This report concerns guanylate kinase from Bacillota.

Target sequence: MIVLVGPSASGKTEAAKLLYSIYGIKKVITHTTRPMRIGEKDDVDYHFVSKEEFLKLKEKNYFIETTLYNGNYYGTSKSEVSDNKVLIVDPNGVKSILSLNDPRIIIFRLNADSTTRFNRMIIRGDSIENIEQRISKDKDVFSEDALSFKSINIDTEKKTLLEIAKFIYETYQDELAKL

Starting design, VH and VL: VH: QVQLVQSGAEVKKPGASVKVSCKASGYTFTDYDISWVRQAPGQGLEWMGVIEIDGSADYAQKLQGRVTMTTDTSTSTAYMELRSLRSDDTAVYYCARQDYPKMDVWGQGTTVTVSS VL: DIQMTQSPSSLSASVGDRVTITCRASEDIDDALSWYQQKPGKAPKLLIYAADNLQTGVPSRFSGSGSGTDFTLTISSLQPEDFATYYCQQFSGYPTFGQGTKLEIK

The predicted pose of the binder on its target:
Amino acid sequence: MIVLVGPSASGKTEAAKLLYSIYGIKKVITHTTRPMRIGEKDDVDYHFVSKEEFLKLKEKNYFIETTLYNGNYYGTSKSEVSDNKVLIVDPNGVKSILSLNDPRIIIFRLNADSTTRFNRMIIRGDSIENIEQRISKDKDVFSEDALSFKSINIDTEKKTLLEIAKFIYETYQDELAKL
Amino acid sequence: QVQLVQSGAEVKKPGASVKVSCKASGYTFTDYDISWVRQAPGQGLEWMGVIEIDGSADYAQKLQGRVTMTTDTSTSTAYMELRSLRSDDTAVYYCARQDYPKMDVWGQGTTVTVSS
Amino acid sequence: DIQMTQSPSSLSASVGDRVTITCRASEDIDDALSWYQQKPGKAPKLLIYAADNLQTGVPSRFSGSGSGTDFTLTISSLQPEDFATYYCQQFSGYPTFGQGTKLEIK
């Protein structure tokens, strides 16, 4: 499983989209108890399940982790771990995934400097105040201590998104071949 | 300092609509959901809904179909619109920043009076 | 929806008293409960989250306990500024509040 970690506006989401469109690497599908919204599809956006069904699965240790948010449960299943999947997580999510001790899980850390990330958030339509505070918060979330795990680092400023997706895919295939 | 400042009091007739604004400052607006809570005179607190950071909203079942919650990330402002007003919609309307599960910062409240 | 029932509806007490307010959920909510204080004309203020976690800046005389369906807010020694209305709120489903407990000076 390819795992992407990095601060806001580091290119994680776009890299995941290109991994799918070019290489067929599918995004990990989370289970949720929230109702399906207009435009969403079951088993595409989420595995939509009832609260009762979710709690039964949790009782059987089906999930790597679970979260309660705004009255709804979210969970990443152990069965989603595969060689053709990509997961985007924060540093705490990386620690949960690494607890599986699966050598087929490779962590890719996407980096961009604060100026580049600032400009990306401006284009996204965020206010200057929100951007400055986000960059400040991300320094703590993505501190050296929070990123103490083994990862393959990518400088997203020197590569196009297409080059980043190609590098992730080829490096992942190379790492799998070593097993 | 973290602050939520709401629009001023409103007087409306039954059948009208009201749109209350909630301007955020002192924090990263796009990191936190905004919940809306109202309080009728002499009554307790009633949760109305939440607008999430991705622009999606969830509403209390009682209000489904009459309420719309939106945000403008460029101005760090949340909005709540309640349509087809009735006399029992007379209340103080609060916005609250949500650091899930906590509603840790609240606006000053907006009084909406619905009278014929 | 999960119904929250507070007891008592109102309470008279003196400065220095120990006060206990209870909250009952209509179903098991584990520890997904918060307590709020509201003074007249003011917005609510968070006191306790996830049953027993004291919010930053809230005095240590406030404490919460309970899990499942039965929860308690305790004020160990009332101060003049503690006379207010108190609300419990569950977050296991879409939020619902208790009807409130008004704490008055005796």
């Amino acid at each position: 499983m390819i795992v992407l970690v990095g601060p806001s506006a580091s290119g994680k989401t776009e890299a995941a989209k290109l991994l799918y469109s070019i290489y067929g690497i599918k995004k990990v599908i989370t289970h949720t108890t929230r109702p399906m919204r207009i435009g969403e599809k079951d088993d595409v956006d989420y595995h939509f399940v009832s609260k009762e069904e979710f709690l039964k699965l949790k009782e059987k240790n089906y999930f790597i982790e679970t979260t309660l948010y705004n009255g709804n449960y979210y969970g990443t299943s152990k069965s989603e771990v595969s060689d053709n999947k990509v997961l985007i997580v924060d540093p705490n999510g990386v620690k949960s995934i690494l607890s599986l001790n699966d050598p087929r899980i490779i962590i890719f850390r996407l980096n961009a400097d604060s100026t580049t990330r600032f400009n990306r958030m401006i284009i996204r339509g965020d206010s200057i105040e929100n951007i400055e505070q986000r960059i400040s918060k991300d320094k703590d979330v993505f501190s050296e201590d929070a990123l103490s795990f083994k990862s393959i680092n990518i400088d997203t400023e020197k590569k196009t998104l297409l080059e980043i997706a190609k590098f992730i895919y080829e490096t992942y295939q190379d790492e799998l071949a070593k097993l | 300092q973290v602050q939520l400042v709401q629009s001023g009091a409103e007087v409306k007739k039954p059948g009208a609509s009201v749109k209350v604004s909630c301007k955020a400052s002192g924090y990263t607006f796009t990191d936190y959901d905004i919940s809306w809570v109202r309080q009728a005179p002499g009554q307790g607190l009633e949760w109305m809904g939440v607008i999430e950071i991705d622009g999606s909203a969830d509403y209390a079942q009682k209000l489904q179909g009459r309420v719309t919650m939106t945000t403008d990330t460029s101005t760090s402002t949340a909005y709540m619109e309640l349509r087809s007003l009735r006399s029992d919609d007379t209340a103080v309307y609060y916005c609250a920043r949500q650091d899930y599960p906590k509603m840790d910062v609240w606006g000053q409240g907006t009084t909406v009076t619905v009278s014929s | 929806d999960i119904q929250m029932t507070q007891s008592p509806s109102s309470l008279s007490a003196s400065v220095g008293d120990r006060v206990t307010i209870t909250c009952r959920a209509s179903e098991d909510i584990d520890d997904a409960l918060s307590w709020y204080q509201q003074k007249p004309g003011k917005a609510p203020k968070l006191l306790i989250y996830a049953a027993d976690n004291l919010q930053t800046g809230v005095p240590s005389r406030f404490s919460g306990s309970g899990s499942g369906t039965d929860f308690t807010l305790t004020i160990s020694s009332l101060q003049p500024e503690d006379f207010a209305t108190y609300y419990c709120q569950q977050f296991s489903g879409y939020p619902t509040f208790g009807q409130g407990t008004k704490l008055e000076i005796k």

All structures and binding outcomes given here were computed, not measured, and may be mistaken.

## Candidate 1: VL P95→F

The first swap replaced P95 in CDR-L3, numbering each chain sequentially. The starting design was the incumbent, but its placement on the target was too uncertain to say what P95 touched.

Mutant VL P95→F; the target binding was predicted to be preserved. The placement remained uncertain, so no contact could be credited to the new aromatic ring. The incumbent stayed as it was, with P95.

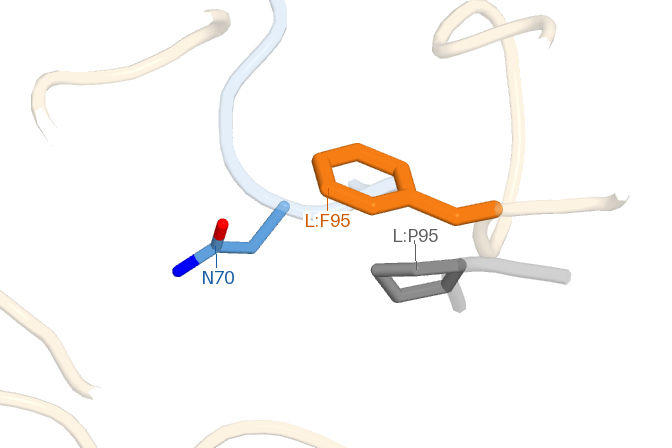
VL P95→F, with the old side chain in gray, the new one in orange and target residue N70 in blue. Throughout, dashed lines are the polar contacts of just the one model drawn; a bond that most other predictions lack is treated as absent in the text.

## Candidate 2: VH T28→I

This swap put a larger, greasier side chain at position 28 in CDR-H1. What T28 had touched was again unknown.

Following VH T28→I, this binder was predicted to bind the target more strongly, and it became the incumbent. The model now had a dependable pose. In it, I28 packed against target residues Q133, R134 and K137, and its backbone hydrogen-bonded to Q133. The added hydrophobic surface probably helped, resting on the nonpolar parts of those long side chains.

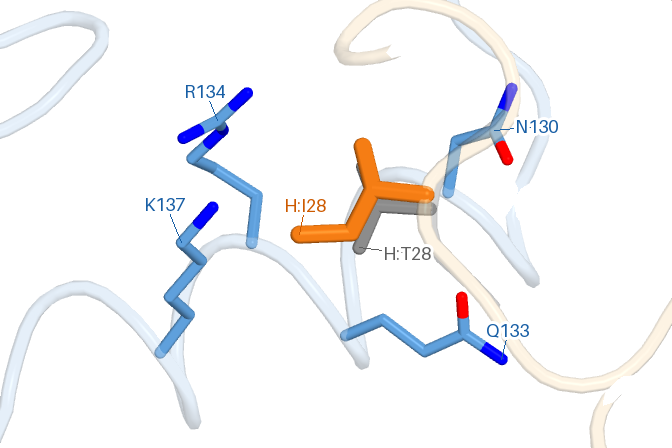
VH T28→I, with target residues N130, Q133, R134 and K137.

## Candidate 3: VH Y100→V

Y100, in CDR-H3, packed against L68, Y69 and N70 of the target. The swap exchanged its aromatic ring for a short aliphatic side chain.

Annotation for the binder: VH Y100→V was predicted to make it bind the target far worse. The incumbent was kept. No reliable pose emerged, so V100's contacts could not be read. Valine is much smaller than tyrosine, and lost packing surface is the likely reason.

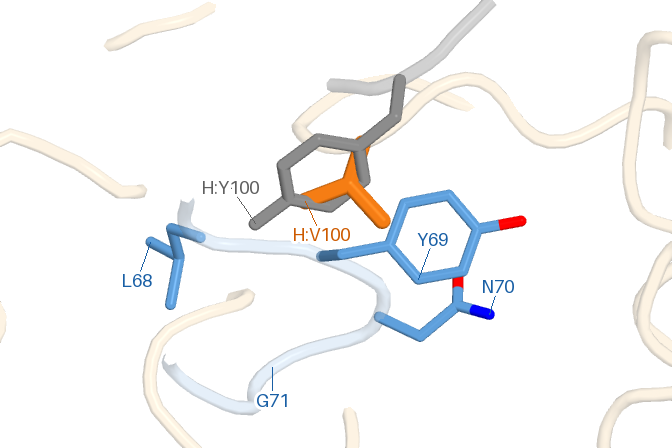
VH Y100→V, with target residues L68, Y69, N70 and G71.

## Candidate 4: VL G93→Y

G93 sits in CDR-L3, where it made only slight contact with target residue G71. The swap placed a large aromatic side chain there.

Entry VL G93→Y — predicted effect: unfavorable for binding. The incumbent was kept. The new complex could not be placed with confidence. Y93 may simply have been too bulky for a spot where glycine lay close to the target.

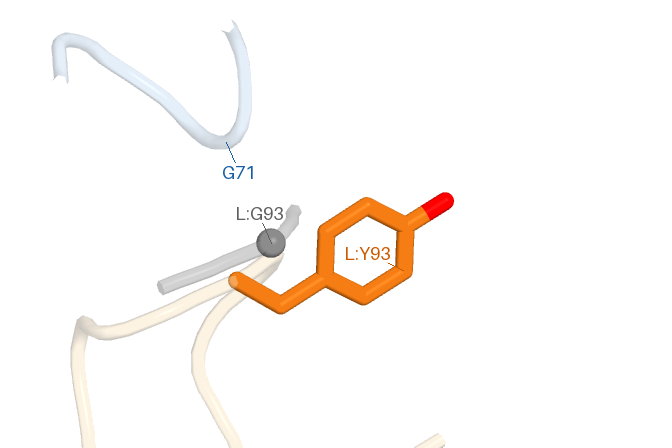
VL G93→Y, with target residue G71.

## Candidate 5: VH D33→N

D33, in CDR-H1, hydrogen-bonded to Y69 and N70 of the target and packed against Y69. The swap turned its acid into an amide.

Mutant VH D33→N; the target binding was predicted to be greatly diminished. The incumbent was kept, and the new pose was not trustworthy. Asparagine is nearly the same size as aspartate, so the lost negative charge is a likelier cause than any change in shape.

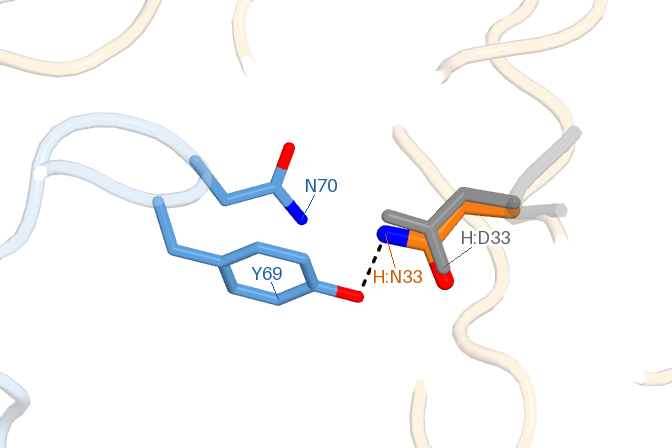
VH D33→N, with target residues Y69 and N70.

## Candidate 6: VH G26→K + Y32→P + E52→R

Three VH swaps were made together. In CDR-H1, the backbone of G26 hydrogen-bonded to target E129, while Y32 lightly brushed K137. In CDR-H2, E52 hydrogen-bonded to N70.

Following VH G26→K + Y32→P + E52→R, this binder was predicted to bind the target far more weakly. The incumbent was kept. With no clear pose, the blame could not be divided among the three. E52→R did reverse a charge on a surface facing the basic target residue R37, so repulsion may have contributed.

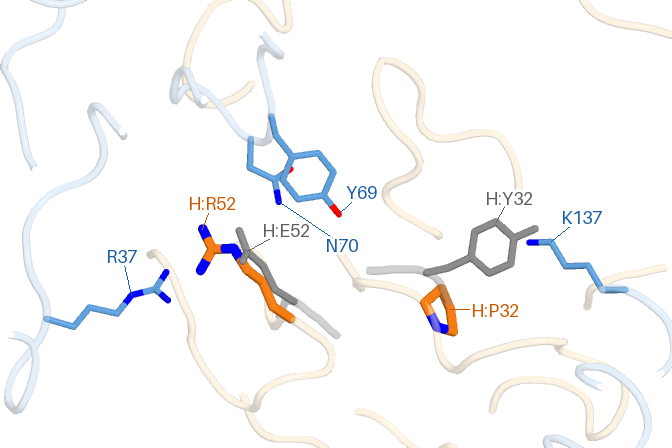
VH E52→R and Y32→P, laid onto the earlier design's pose, with target residues R37, Y69, N70 and K137.

## Candidate 7: VL G93→V

Position 93 in CDR-L3 was changed again, this time to a branched aliphatic residue smaller than tyrosine. G93 still had only its slight contact with target G71.

Annotation for the binder: VL G93→V was predicted to make it bind the target worse. The incumbent was kept, and the contacts of V93 could not be resolved. Tyrosine and valine differ in chemistry but are both larger than glycine, which suggests that size was the shared problem.

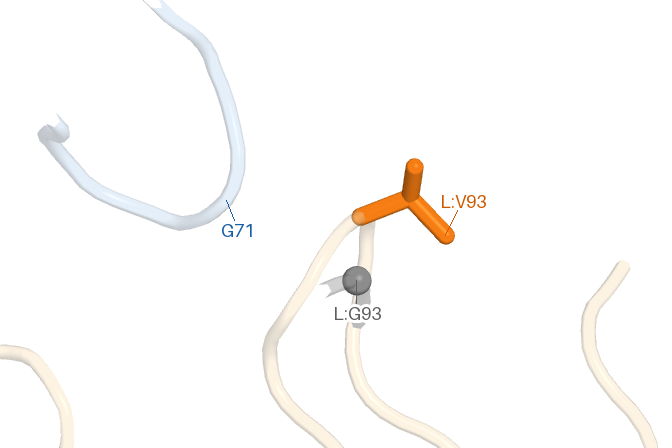
VL G93→V, with target residue G71.

## Candidate 8: VH S56→G

S56, in CDR-H2, hydrogen-bonded to target R37. The swap removed its side chain altogether.

Entry VH S56→G — predicted effect: favorable for binding. G56 entered the incumbent. It kept only a marginal contact with R37, so the contacts do not explain the gain. Glycine's small size and flexibility may have let the loop settle better.

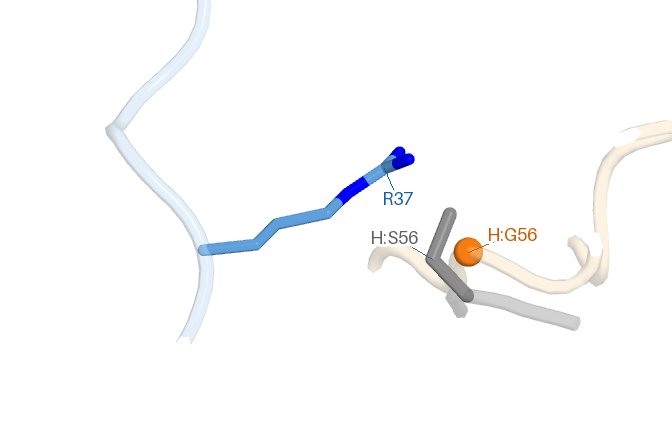
VH S56→G, with target residue R37.

## Candidate 9: VH A57→F

Next to G56 in CDR-H2, A57 made a slight contact with target R37. The swap replaced its methyl group with a large aromatic ring.

Mutant VH A57→F; the target binding was predicted to be strongly diminished. The incumbent was kept. The complex lost its dependable pose, and the likeliest reason is that phenylalanine was too big for this part of the loop.

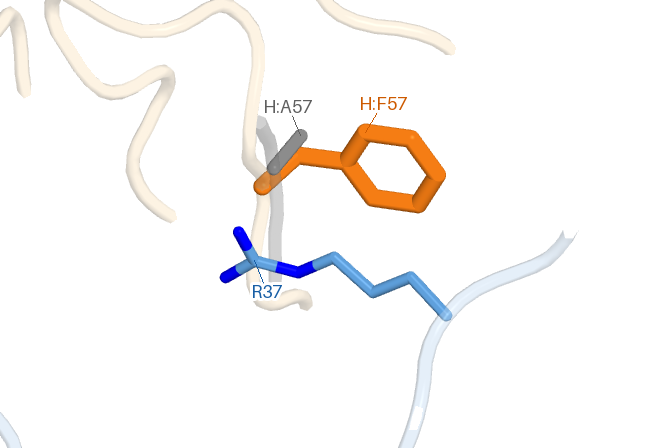
VH A57→F, with target residue R37.

## Candidate 10: VL Y94→G

Y94, in CDR-L3, touched P35, N70, G71 and N72 of the target, each only lightly. The swap stripped away its side chain.

Following VL Y94→G, this binder was predicted to bind the target more weakly. The incumbent was kept. G94 held no lasting contact, and a new hydrogen bond from the backbone of VH G26 to target E129 did not make up for it. The tyrosine's light contacts probably mattered in sum.

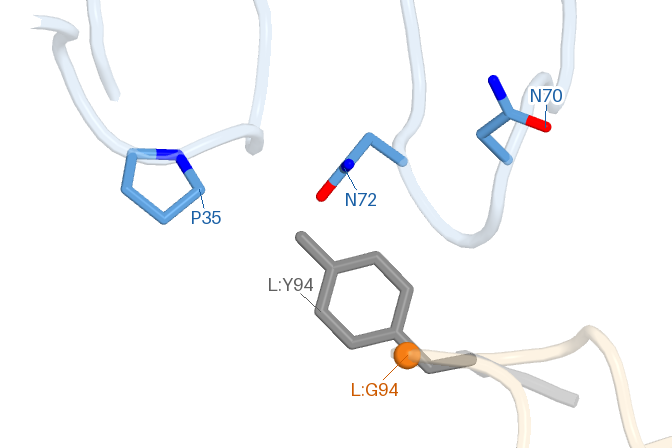
VL Y94→G, with target residues P35, N70 and N72.

## Candidate 11: VH T30→A + D33→M + Y100→W

In CDR-H1, T30 grazed target R134, and D33 hydrogen-bonded to Y69 and N70 while packing on Y69. In CDR-H3, Y100 packed on L68, Y69 and N70. All three were swapped at once.

Annotation for the binder: VH T30→A + D33→M + Y100→W was predicted to make it bind the target far worse. The incumbent was kept. No pose could be trusted, and the effects could not be separated. Methionine cannot replace the charge of D33, which is one plausible cause.

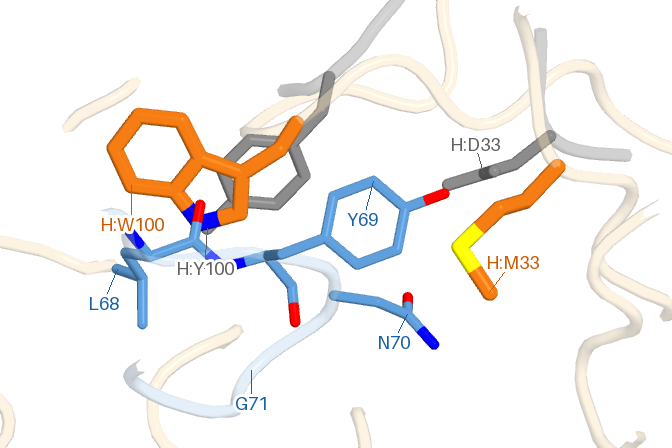
VH Y100→W and D33→M, with target residues L68, Y69, N70 and G71.

## Candidate 12: VH I28→W + D31→Y + D54→E

I28 packed on Q133, R134 and K137 of the target and hydrogen-bonded to Q133 through its backbone. D31, also in CDR-H1, formed salt bridges with R134 and K137, and D54 in CDR-H2 formed one with R37.

Entry VH I28→W + D31→Y + D54→E — predicted effect: unfavorable for binding. The incumbent was kept. W28 packed on D126 instead, Y31 packed on R134, and E54 found no stable partner. The hydrogen bond from E52 to N70 also disappeared. Losing salt bridges to basic residues probably hurt, though no single swap can be blamed.

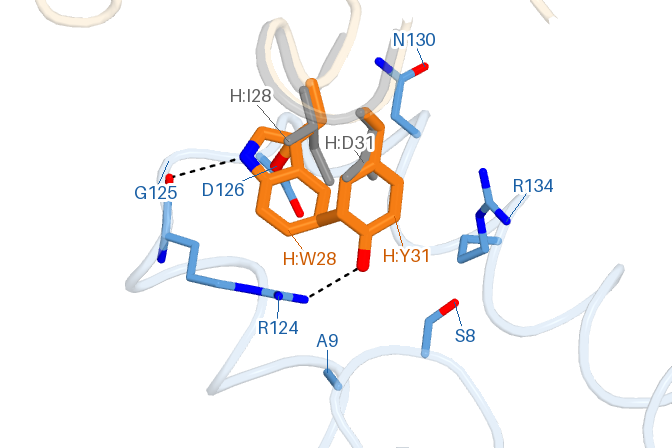
VH I28→W and D31→Y, with the old binder laid onto the new pose and target residues S8, A9, R124, G125, D126, N130 and R134.

## Candidate 13: VH Y100→K

The swap put a long, positively charged side chain in place of Y100 in CDR-H3, which packed on target residues L68, Y69 and N70.

Mutant VH Y100→K; the target binding was predicted to be greatly diminished. The incumbent was kept, and K100 could not be placed reliably. On its own, lysine probably could not replace the aromatic packing.

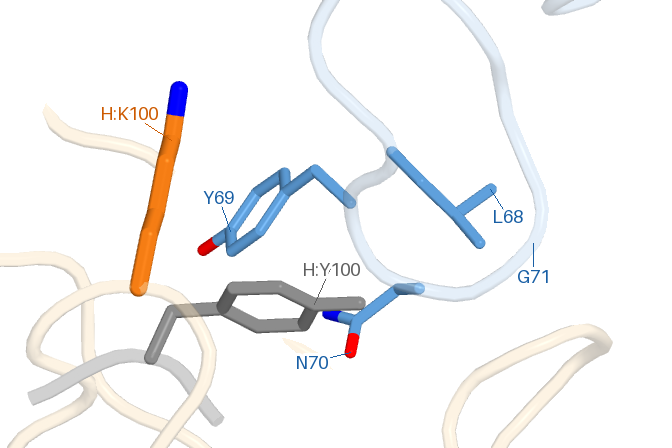
VH Y100→K, with target residues L68, Y69, N70 and G71.

## Candidate 14: VH Q98→D

Q98, in CDR-H3, hydrogen-bonded to target N70. The swap gave a shorter, negatively charged side chain.

Following VH Q98→D, this binder was predicted to bind the target more weakly. The incumbent was kept. D98 made only glancing contact with N70, and the shorter side chain may not have reached far enough to keep the hydrogen bond.

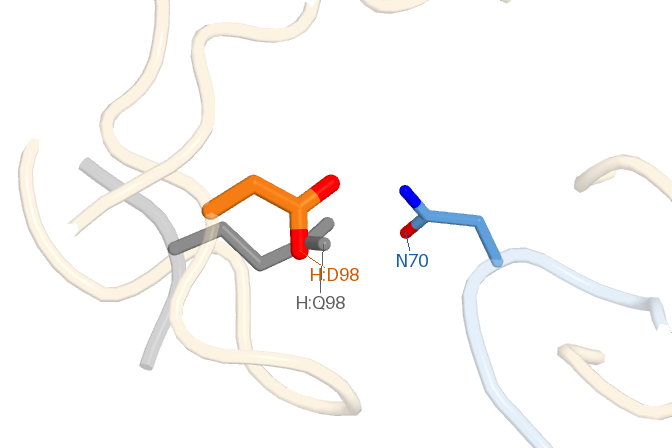
VH Q98→D, with target residue N70.

## Candidate 15: VH G56→T

G56, in CDR-H2, had only a marginal contact with target R37. The swap restored a hydroxyl group, with more bulk than the original serine.

Annotation for the binder: VH G56→T was predicted to make it bind the target worse. The incumbent was kept. T56 both hydrogen-bonded to and packed on R37, so the contacts alone do not account for the result. As with S56, a side chain here ranked below glycine even though it engaged R37.

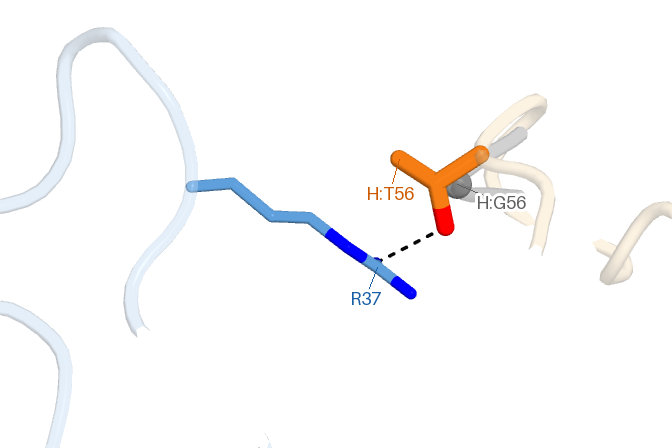
VH G56→T, with target residue R37.

## Candidate 16: VH Y100→K + P101→N + VL P95→F

Y100 packed on L68, Y69 and N70 of the target. Its CDR-H3 neighbor P101 and VL P95 in CDR-L3 had no lasting target contact.

Entry VH Y100→K + P101→N + VL P95→F — predicted effect: favorable for binding. All three swaps entered the incumbent. K100 packed on Y69 and paired with N70 backbone to backbone. The N101 side chain hydrogen-bonded to the backbone of L68, N70 and G71, and F95 packed on N70 and G71. Contacts were also lost: E52 and Q98 no longer hydrogen-bonded to N70, and D54 lost its salt bridge with R37. Since K100 alone had fared far worse, the gain probably depended on at least one of its partners.

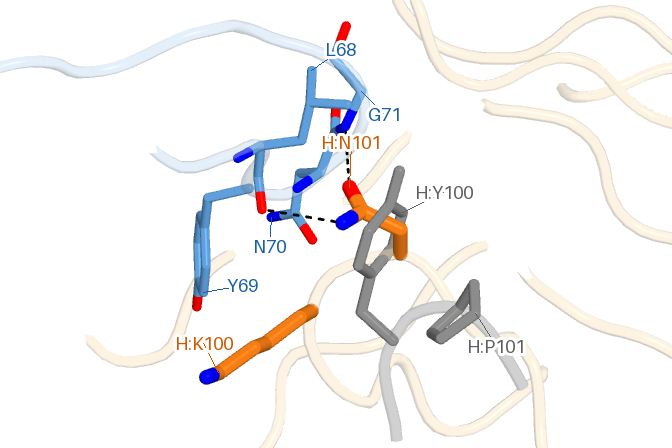
VH Y100→K and P101→N, with target residues L68, Y69, N70 and G71.

## Candidate 17: VH F29→T + I53→T + VL S92→D

The backbone of F29, in CDR-H1, hydrogen-bonded to target N130. I53, in CDR-H2, had no stable contact, and S92, in CDR-L3, hydrogen-bonded to K51 and Y73.

Mutant VH F29→T + I53→T + VL S92→D; the target binding was predicted to be enhanced. All three swaps entered the incumbent. T29 kept the backbone bond and added another hydrogen bond to N130, while T53 still touched nothing steadily. D92 formed a salt bridge with K51, and kept its hydrogen bond to Y73 while packing on it. The new opposite-charge pairing is a likely contributor, but the swaps were not tested separately.

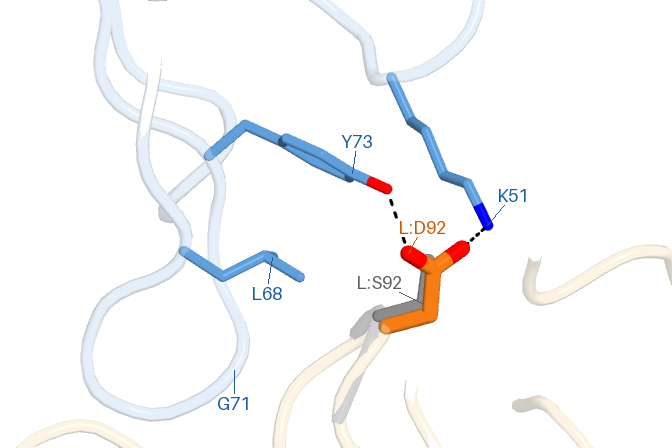
VL S92→D, with target residues K51, L68, G71 and Y73.

## Final design

The last incumbent was the best overall, predicted to bind far better than the starting design. It carried VH T28→I, F29→T, I53→T, S56→G, Y100→K and P101→N, with VL S92→D and P95→F.

Final design, VH and VL: VH: QVQLVQSGAEVKKPGASVKVSCKASGYITTDYDISWVRQAPGQGLEWMGVIETDGGADYAQKLQGRVTMTTDTSTSTAYMELRSLRSDDTAVYYCARQDKNKMDVWGQGTTVTVSS VL: DIQMTQSPSSLSASVGDRVTITCRASEDIDDALSWYQQKPGKAPKLLIYAADNLQTGVPSRFSGSGSGTDFTLTISSLQPEDFATYYCQQFDGYFTFGQGTKLEIK

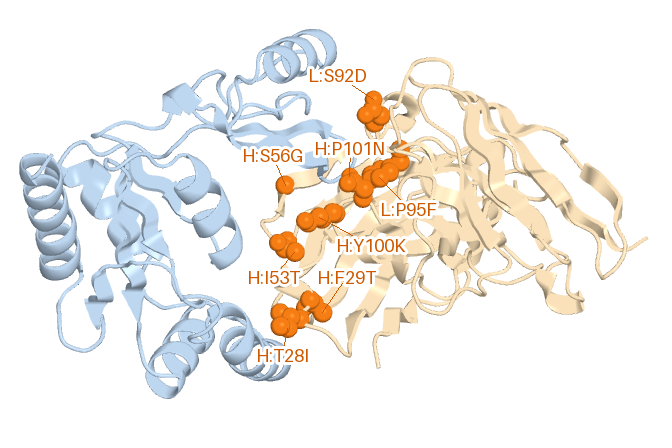
The whole final complex, with the target in pale blue, the binder in pale orange and the side chains that differ from the start as orange spheres.

## What this target wants from a binder

The predictions favored acidic side chains facing the target's basic residues. In the final model, VH D31 met R134 and K137, VH E52 and D58 met R37, and VL E27 and D92 met K51. VH D33 instead hydrogen-bonded to Y69 and N70, and both candidates that replaced it fared far worse, though only D33→N tested it alone.

At VH 28, isoleucine was favored over threonine; tryptophan appeared only in a weaker combination. The L68–G71 stretch of the target favored close, mixed contacts: VH N101 bonding to its backbone, and VL F91 and F95 packing on it. VH K100 was favored only alongside other swaps. VL Y94 was worth keeping.

The predictions advised against side chains at VL G93 and VH G56, and against bulk at VH A57. A new contact was no guarantee of a gain, as VH T56 showed, and a lost one was not always costly, as VH G56 showed.